# Editing a minibinder against bacterial SsrA-binding protein

SsrA-binding protein, or SmpB, partners with tmRNA to rescue stalled bacterial ribosomes. Here it was the target for a 79-residue minibinder.

Target sequence: MRSSPSTPARPQAHPRHQGCHPVRKILLRNRTVHHNYDIIKSYEAGLVLKGWEVKSLRQGQGAVKDSFAKENQGTLMIENLYIPPYKNAPKSGEGQSRRPRNILLHAKEINKLKNAASNPGTTIAVIQIYLTPKGKIKAEIGIASGKTKHDKREALKKKDWQRQKQRLLKKDVRF

Starting binder: GEKYFQLQDDRAIYYVYVEGGDLFLMIMERYDASYDVVDDYEKYSDEEIIQILVDDLREQGNDEHIDTVIEAVRELLAQ

This is the structural model for those sequences.
Amino acid sequence: MRSSPSTPARPQAHPRHQGCHPVRKILLRNRTVHHNYDIIKSYEAGLVLKGWEVKSLRQGQGAVKDSFAKENQGTLMIENLYIPPYKNAPKSGEGQSRRPRNILLHAKEINKLKNAASNPGTTIAVIQIYLTPKGKIKAEIGIASGKTKHDKREALKKKDWQRQKQRLLKKDVRF
Amino acid sequence: GEKYFQLQDDRAIYYVYVEGGDLFLMIMERYDASYDVVDDYEKYSDEEIIQILVDDLREQGNDEHIDTVIEAVRELLAQ
Repeated sequence: MRSSPSTPARPQAHPRHQGCHPVRKILLRNRTVHHNYDIIKSYEAGLVLKGWEVKSLRQGQGAVKDSFAKENQGTLMIENLYIPPYKNAPKSGEGQSRRPRNILLHAKEINKLKNAASNPGTTIAVIQIYLTPKGKIKAEIGIASGKTKHDKREALKKKDWQRQKQRLLKKDVRF
Repeated sequence: GEKYFQLQDDRAIYYVYVEGGDLFLMIMERYDASYDVVDDYEKYSDEEIIQILVDDLREQGNDEHIDTVIEAVRELLAQ
């Protein structure tokens, strides 16, 4: 009989053989996306995070409700995903709570998302972020079409934004 | 960025590093990334750190990464 170590206790999952398979653990869930959008199709994607971000997520910190995905030069990124530094996090995380994060997905799937998002009233939404039993952090992202009322209102908002963007570009200023 | 080491095999790129007193492991595969952390790693011996990470890999069913992770962690801790 070896010595009896006082191992640091990890929270134990409940019964190991009774009725439940290991399942993914939801880290962040967008609770409003289904109220505001119809999800036409979703994809499971890898997510590139910094170590401190992973630690914050595992402690239950963060928010996905205001985030969206955007294609840039053949890559897909989550914008405005909120992951704050945990208590005593490294200083490198200061000011980085809403930094863009790379999504890992096949190029053909990125192209499908890009093409779908070009339709009026459609965006690429982040539905949830979860931890798999294999220790991977994944995002469910989807083609989201704005609900009801309103195709004309959504088109007008896009036109207004597009006009606004074109005005800013026409100014040809470097401030 | 206090300590940092990476290496790769046919399966993945393995990143191990220390930041803010914690030891981080990232295993980046072609379309996936997995993560682990040893909080306040300096209170453990090198062998304890390795055992914590190996136990997590086994629990996850990621035994194929164990030997490479041990190598990477030993290189990092030897710096």

The site combined a hydrophobic patch (Val48, Leu49, Val54 and Ile137) with a basic rim (Lys55, Arg58, Lys134, Lys136 and Lys138), flanked by loops carrying Pro90, Ser92, Leu105 and His106. The starting binder met it with three strands, their neighboring loops and the end of a helix.

All structures and effects on binding described here were computed, and none was tested experimentally. Each trial made one edit to the parent, meaning the best design up to that point.

## Trial 1: Q60H

With Q60H, at the end of the binder's first helix, predicted affinity stayed about the same. Gln60 had rested against the target's Lys134, and histidine extended that contact to Gly135. The binder settled differently, and its Tyr31 gained a hydrogen bond to the target's His106. These additions brought no clear benefit, so glutamine was retained.

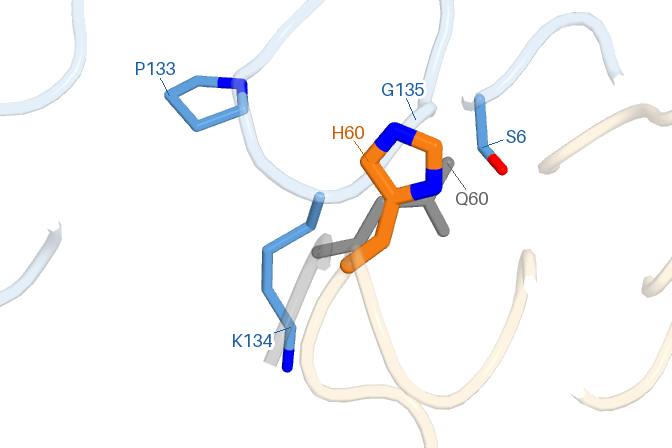
Q60H near the target's Pro133, Lys134 and Gly135, with the old side chain gray, the new one orange and target residues blue. Only one of the repeated predictions is pictured each time, with dashes for its possible hydrogen bonds; the text counts only contacts that most of the models share.

## Trial 2: Q60K

Predicted affinity rose with Q60K, which became the parent. Like histidine, lysine reached both Lys134 and Gly135 on the target, with a repositioned binder and the same new bond from its Tyr31 to the target's His106. Those shared features therefore could not account for the difference. Lysine also brought positive charge near the target's Arg58, normally a liability, so the contacts left this gain unexplained.

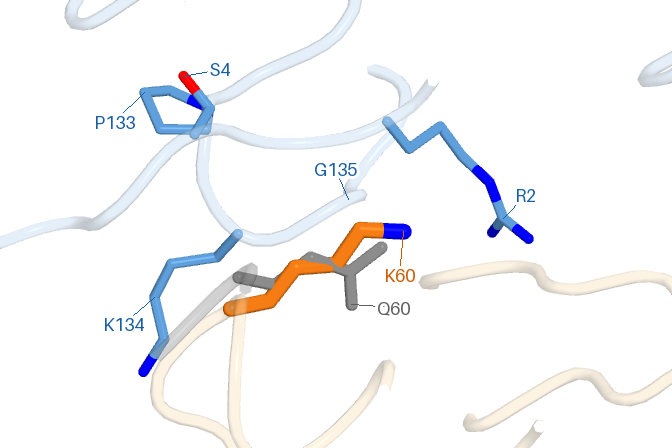
Q60K with the target's Pro133, Lys134 and Gly135.

## Trial 3: A33E

A33E, in the binder's fourth strand, made predicted affinity fall sharply and was discarded. Ala33 had formed a backbone-to-backbone hydrogen bond with the target's Ile137, but the variant could not be placed reliably on the target. Where two strands pair closely, a long, charged side chain may have neither room nor enough water around it, although no dependable structure was available to confirm this.

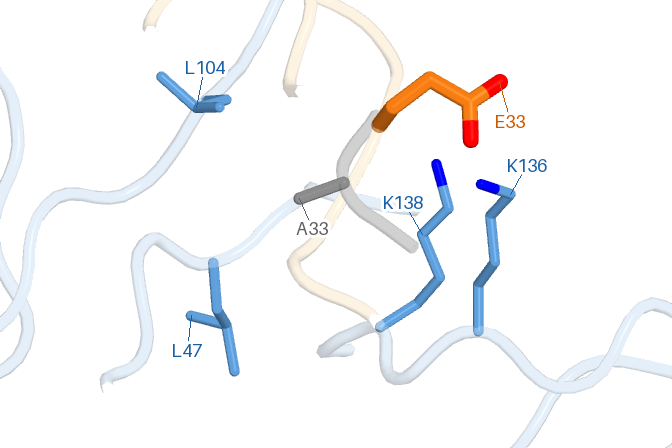
A33E with the target's Leu47, Leu104, Lys136 and Lys138.

## Trial 4: D22E

Lengthening an acid in the third strand, D22E, caused predicted affinity to fall. Asp22 had formed a salt bridge with the target's Lys55 and a hydrogen bond with Tyr86. Glutamate preserved both and lay more closely against those residues, but the binder moved. Its Ala33 and Tyr35 lost their backbone bonds to the target's Ile137 and Gly135, and Tyr35 no longer touched Ile137. The extra methylene may have improved the local fit at the expense of strand pairing. Aspartate stayed.

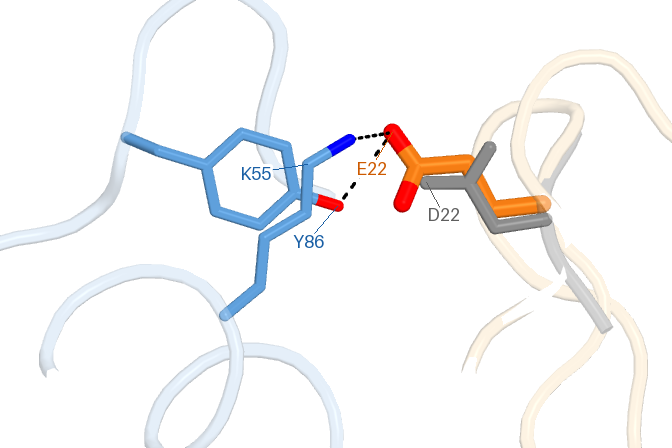
D22E with the target's Lys55 and Tyr86.

## Trial 5: Y31R

Predicted affinity fell steeply with Y31R, in the loop before the fourth strand. Tyr31 had lain against the target's Leu105 and His106 and hydrogen-bonded to the latter. With arginine, the model settled on no trustworthy binding arrangement. Losing the ring's contacts might have mattered in this parent, but the cause could not be established, and the edit was dropped.

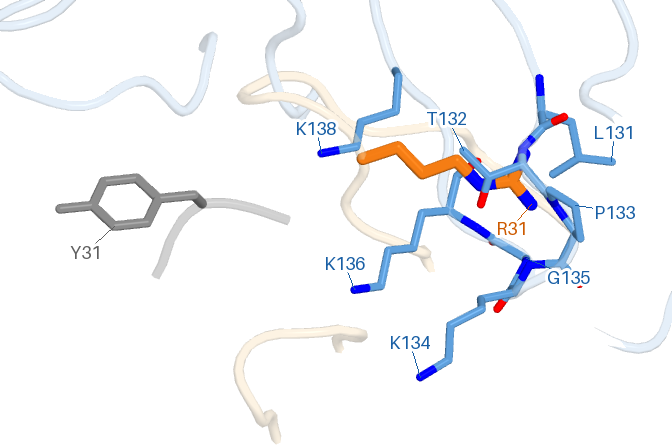
Y31R laid onto the parent's pose, with target residues Leu131 through Lys136 and Lys138.

## Trial 6: L7K

L7K, in the first strand, produced a rise in predicted affinity and was carried forward. Neither leucine nor lysine made a consistent contact with the target. Elsewhere, the binder's Phe24 came against the target's Lys55, and its Tyr31 gained a backbone-to-backbone bond with Gly46, while its Met28 left the target's Val48. The effect was presumably indirect, perhaps through the way the binder's sheet sat on the site.

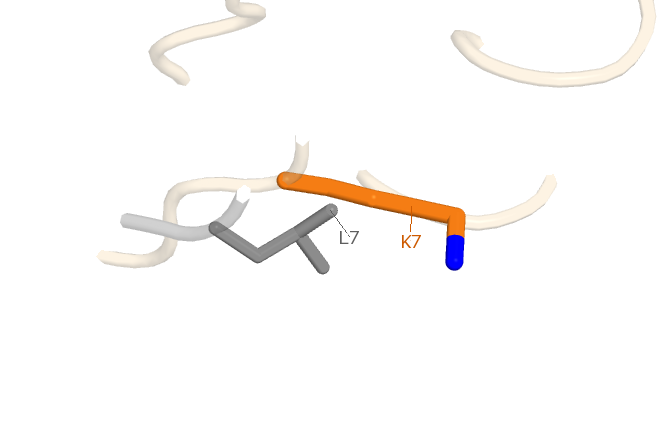
L7K, with no target residue close enough to be drawn.

## Trial 7: S34E

A large fall in predicted affinity followed S34E, in the fourth strand. Ser34 had touched the target's Lys136, and glutamate kept that contact while adding a salt bridge. However, the binder's Tyr31 and Tyr35 lost their backbone bonds to the target's Gly46 and Gly135, and its Phe24 parted from Lys55. The charges were complementary, but the longer side chain apparently disturbed the surrounding fit. Serine was kept.

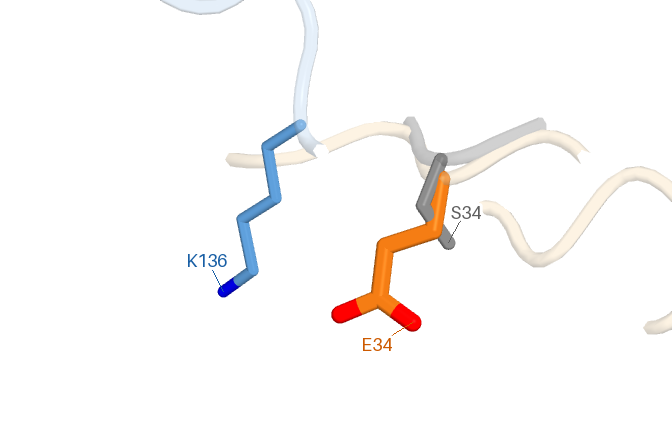
S34E with the target's Lys136, the old binder laid onto the new pose.

## Trial 8: E19A

Trimming a second-strand side chain with E19A sent predicted affinity sharply down, and the edit was rejected. Glu19 had leaned on the target's Pro90 and hydrogen-bonded to Ser92. Alanine still reached Pro90 but had no polar tip for Ser92. The contacts from the binder's Phe24 to the target's Lys55 and from its Tyr31 to Gly46 also disappeared, suggesting that glutamate helped to hold the whole sheet in position.

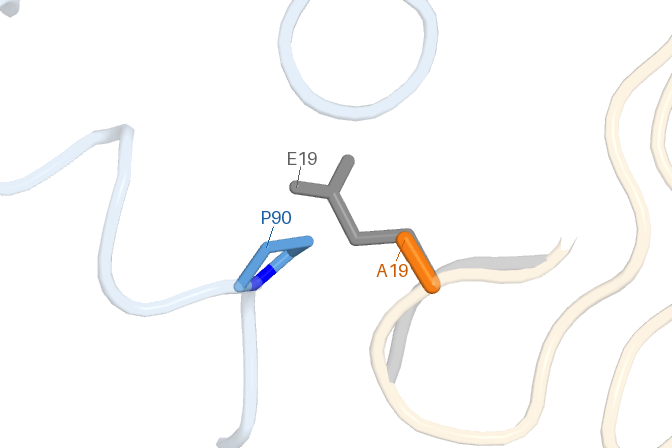
E19A with the target's Pro90, the old binder laid onto the new pose.

## Trial 9: Y31R

Y31R, now in a parent carrying Lys7, left predicted affinity essentially unchanged. Arginine preserved tyrosine's contacts with the target's Leu105, His106 and Gly46, and added a hydrogen bond to the Glu44 backbone and a salt bridge with Glu109. The binder's Arg30 and Gly61 also engaged the target's His106 and Lys134, respectively, yet there was no net gain and tyrosine stayed.

Only L7K separated this variant from that of trial 5. The cost of an edit could thus depend on a residue outside the interface, possibly because this parent was more securely seated.

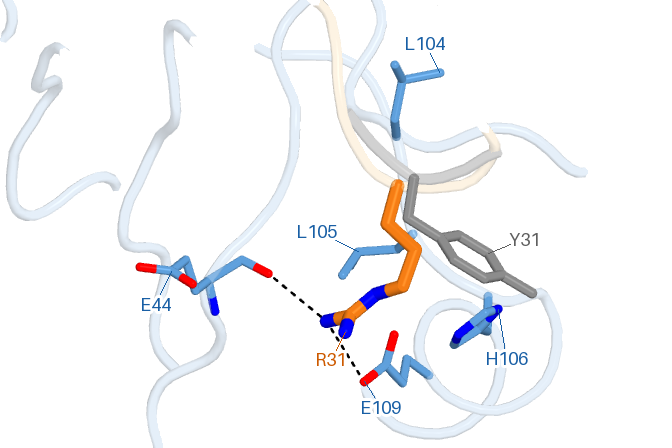
Y31R with the target's Glu44, Leu104, Leu105, His106 and Glu109.

## Trial 10: M26Q

Predicted affinity fell with M26Q, in the third strand, so methionine remained. Both side chains only grazed the target's Val48 and Leu49. The binder's Met28 regained the target's Val48, but its Phe24 lost Lys55 and its Tyr31 lost the bond to Gly46. A polar amide probably suited the edge of this hydrophobic patch less well than methionine, even with so little direct contact.

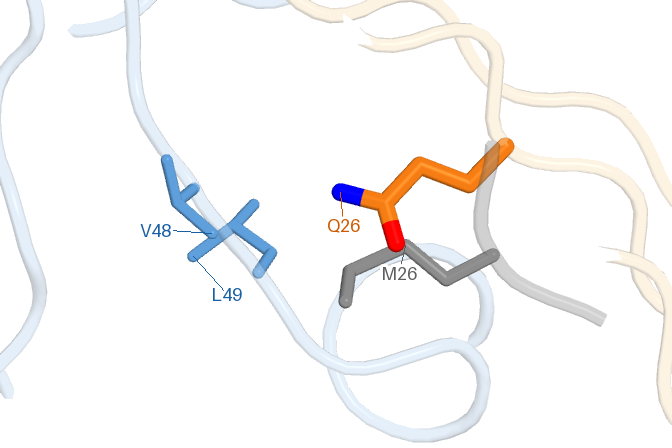
M26Q with the target's Val48 and Leu49.

## Trial 11: M28I

M28I, further along the same strand, also made predicted affinity fall and was set aside. In this parent Met28 lay against the target's Leu104, whereas isoleucine touched Val48 instead, with no other changes noted. Both residues are hydrophobic, so shape was the likelier cause: a short, branched side chain lacks methionine's reach and flexibility.

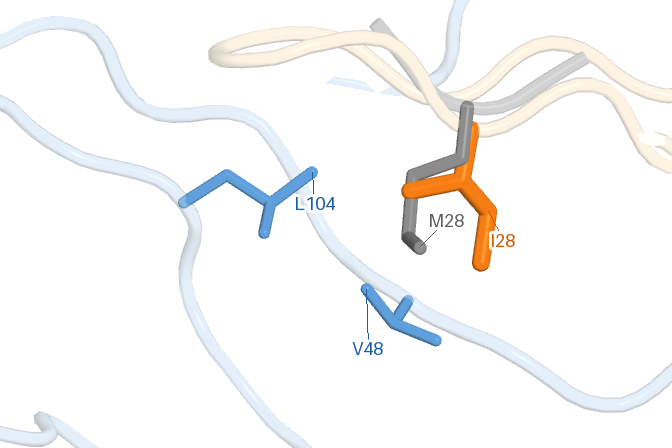
M28I with the target's Val48 and Leu104.

## Trial 12: Y35V

With Y35V, in the fourth strand, predicted affinity rose, and the variant became the parent. Tyr35 had contacted the target's Leu49, Val54 and Ile137 and hydrogen-bonded to the backbones of Leu47 and Leu49, while its own backbone bonded to Arg58 and Gly135. Valine kept only the nonpolar contacts with Val54 and Ile137.

Around it, the binder's Met28 and Ala33 closed onto the target's Val48, its Gly61 bonded to Lys134, and its Lys60 was no longer near Arg58. The bond from the binder's Tyr31 to the target's Gly46 and the salt bridge from its Asp32 to Lys136 were lost. A compact, strand-favoring residue may have let the surfaces fit together better, outweighing the lost polar interactions.

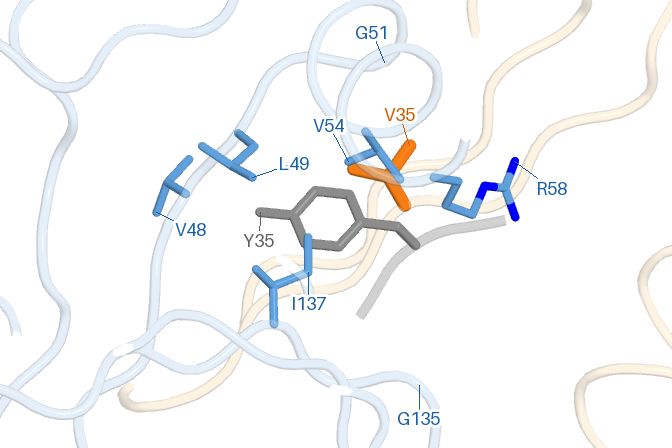
Y35V with the target's Val48, Leu49, Gly51, Val54, Arg58, Gly135 and Ile137.

## Trial 13: D32E

The loop edit D32E made no appreciable difference to predicted affinity. Like aspartate, glutamate lay along the target's Lys136 and formed a salt bridge with Lys138. The flexible loop and lysines could apparently accommodate either length of acid. Asp32 was retained.

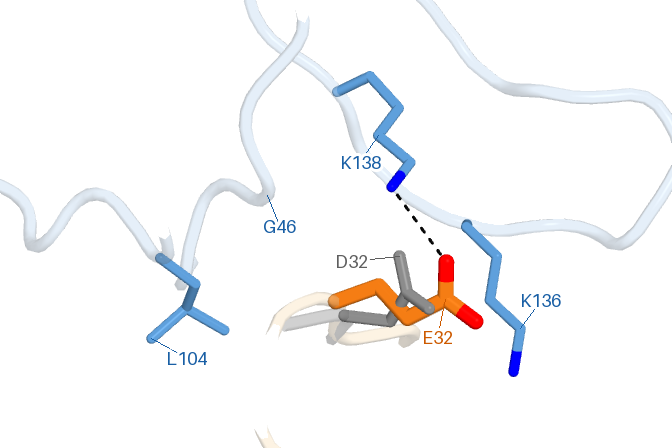
D32E with the target's Gly46, Leu104, Lys136 and Lys138.

## Trial 14: Y31V

Predicted affinity held steady with Y31V, and the parent was unchanged. Valine maintained tyrosine's contacts with the target's Leu105 and His106 and its backbone bond to Lys138, and restored the backbone pairing with Gly46. The binder's Arg30 also came against the target's His106. An aromatic ring therefore seemed dispensable in this parent.

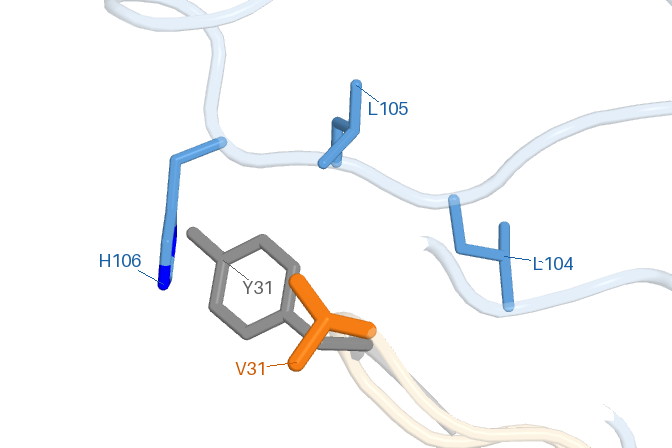
Y31V with the target's Leu104, Leu105 and His106.

## Trial 15: D32W

D32W brought a steep fall in predicted affinity and was not kept. Tryptophan still touched the target's Lys136 but could not replace aspartate's salt bridge to Lys138. The binder's Glu29 and Ser34 both lost their hold on the target's Lys136. Its Asp22 gained a hydrogen bond to the target's Tyr86, but its Lys60 again approached Arg58. Since glutamate had been tolerated, lost charge, added bulk or both were plausible causes.

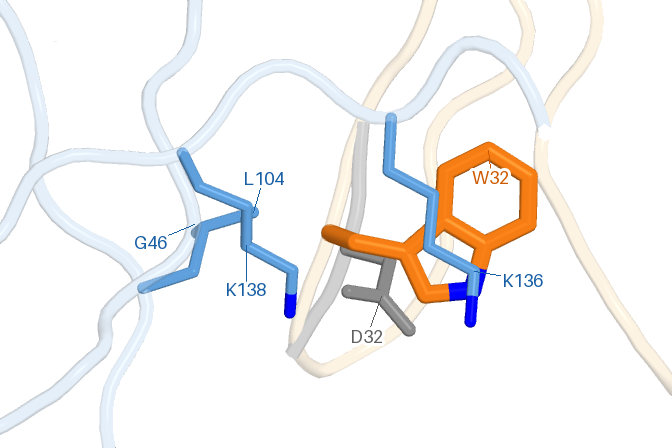
D32W with the target's Gly46, Leu104, Lys136 and Lys138.

## What this target wants from a binder

The best design came from trial 12 and combined Q60K, L7K and Y35V. Its predicted affinity was far above that of the start, and its interface was modeled with confidence.

Final binder: GEKYFQKQDDRAIYYVYVEGGDLFLMIMERYDASVDVVDDYEKYSDEEIIQILVDDLREKGNDEHIDTVIEAVRELLAQ

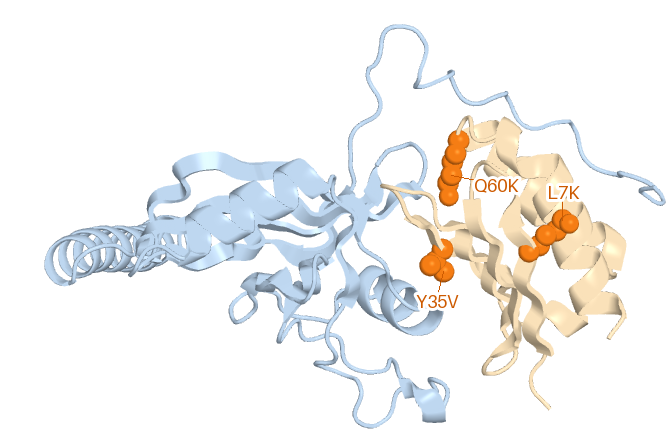
The final complex, with the target pale blue, the binder pale orange and side chains that differ from the start shown as orange spheres.

At the center, the predictions favored compact side chains on the binder's fourth strand: Ala33 paired with the target's Ile137, Ser34 beside Lys136, and Val35 against Val54 and Ile137. On the adjoining strand, methionine did better than glutamine at binder position 26 and isoleucine at 28, while Phe24 covered the target's Gly51 and Lys55.

Around the rim, they favored well-placed acids: binder Glu19 reaching the target's Ser92, the short Asp22 facing Lys55, and either acid at position 32 facing Lys138. The binder's Glu29 and Asp39 also formed salt bridges but were never varied. Position 31 covered the target's Leu105 and His106 and accepted arginine or valine in parents carrying Lys7. Lysine was preferred at binder positions 7 and 60, for reasons the contacts did not settle.

The models argued against glutamate at binder positions 22, 33 and 34, alanine at 19 and tryptophan at 32. Even on this basic surface, an added salt bridge did not ensure higher predicted affinity when the surrounding fit suffered.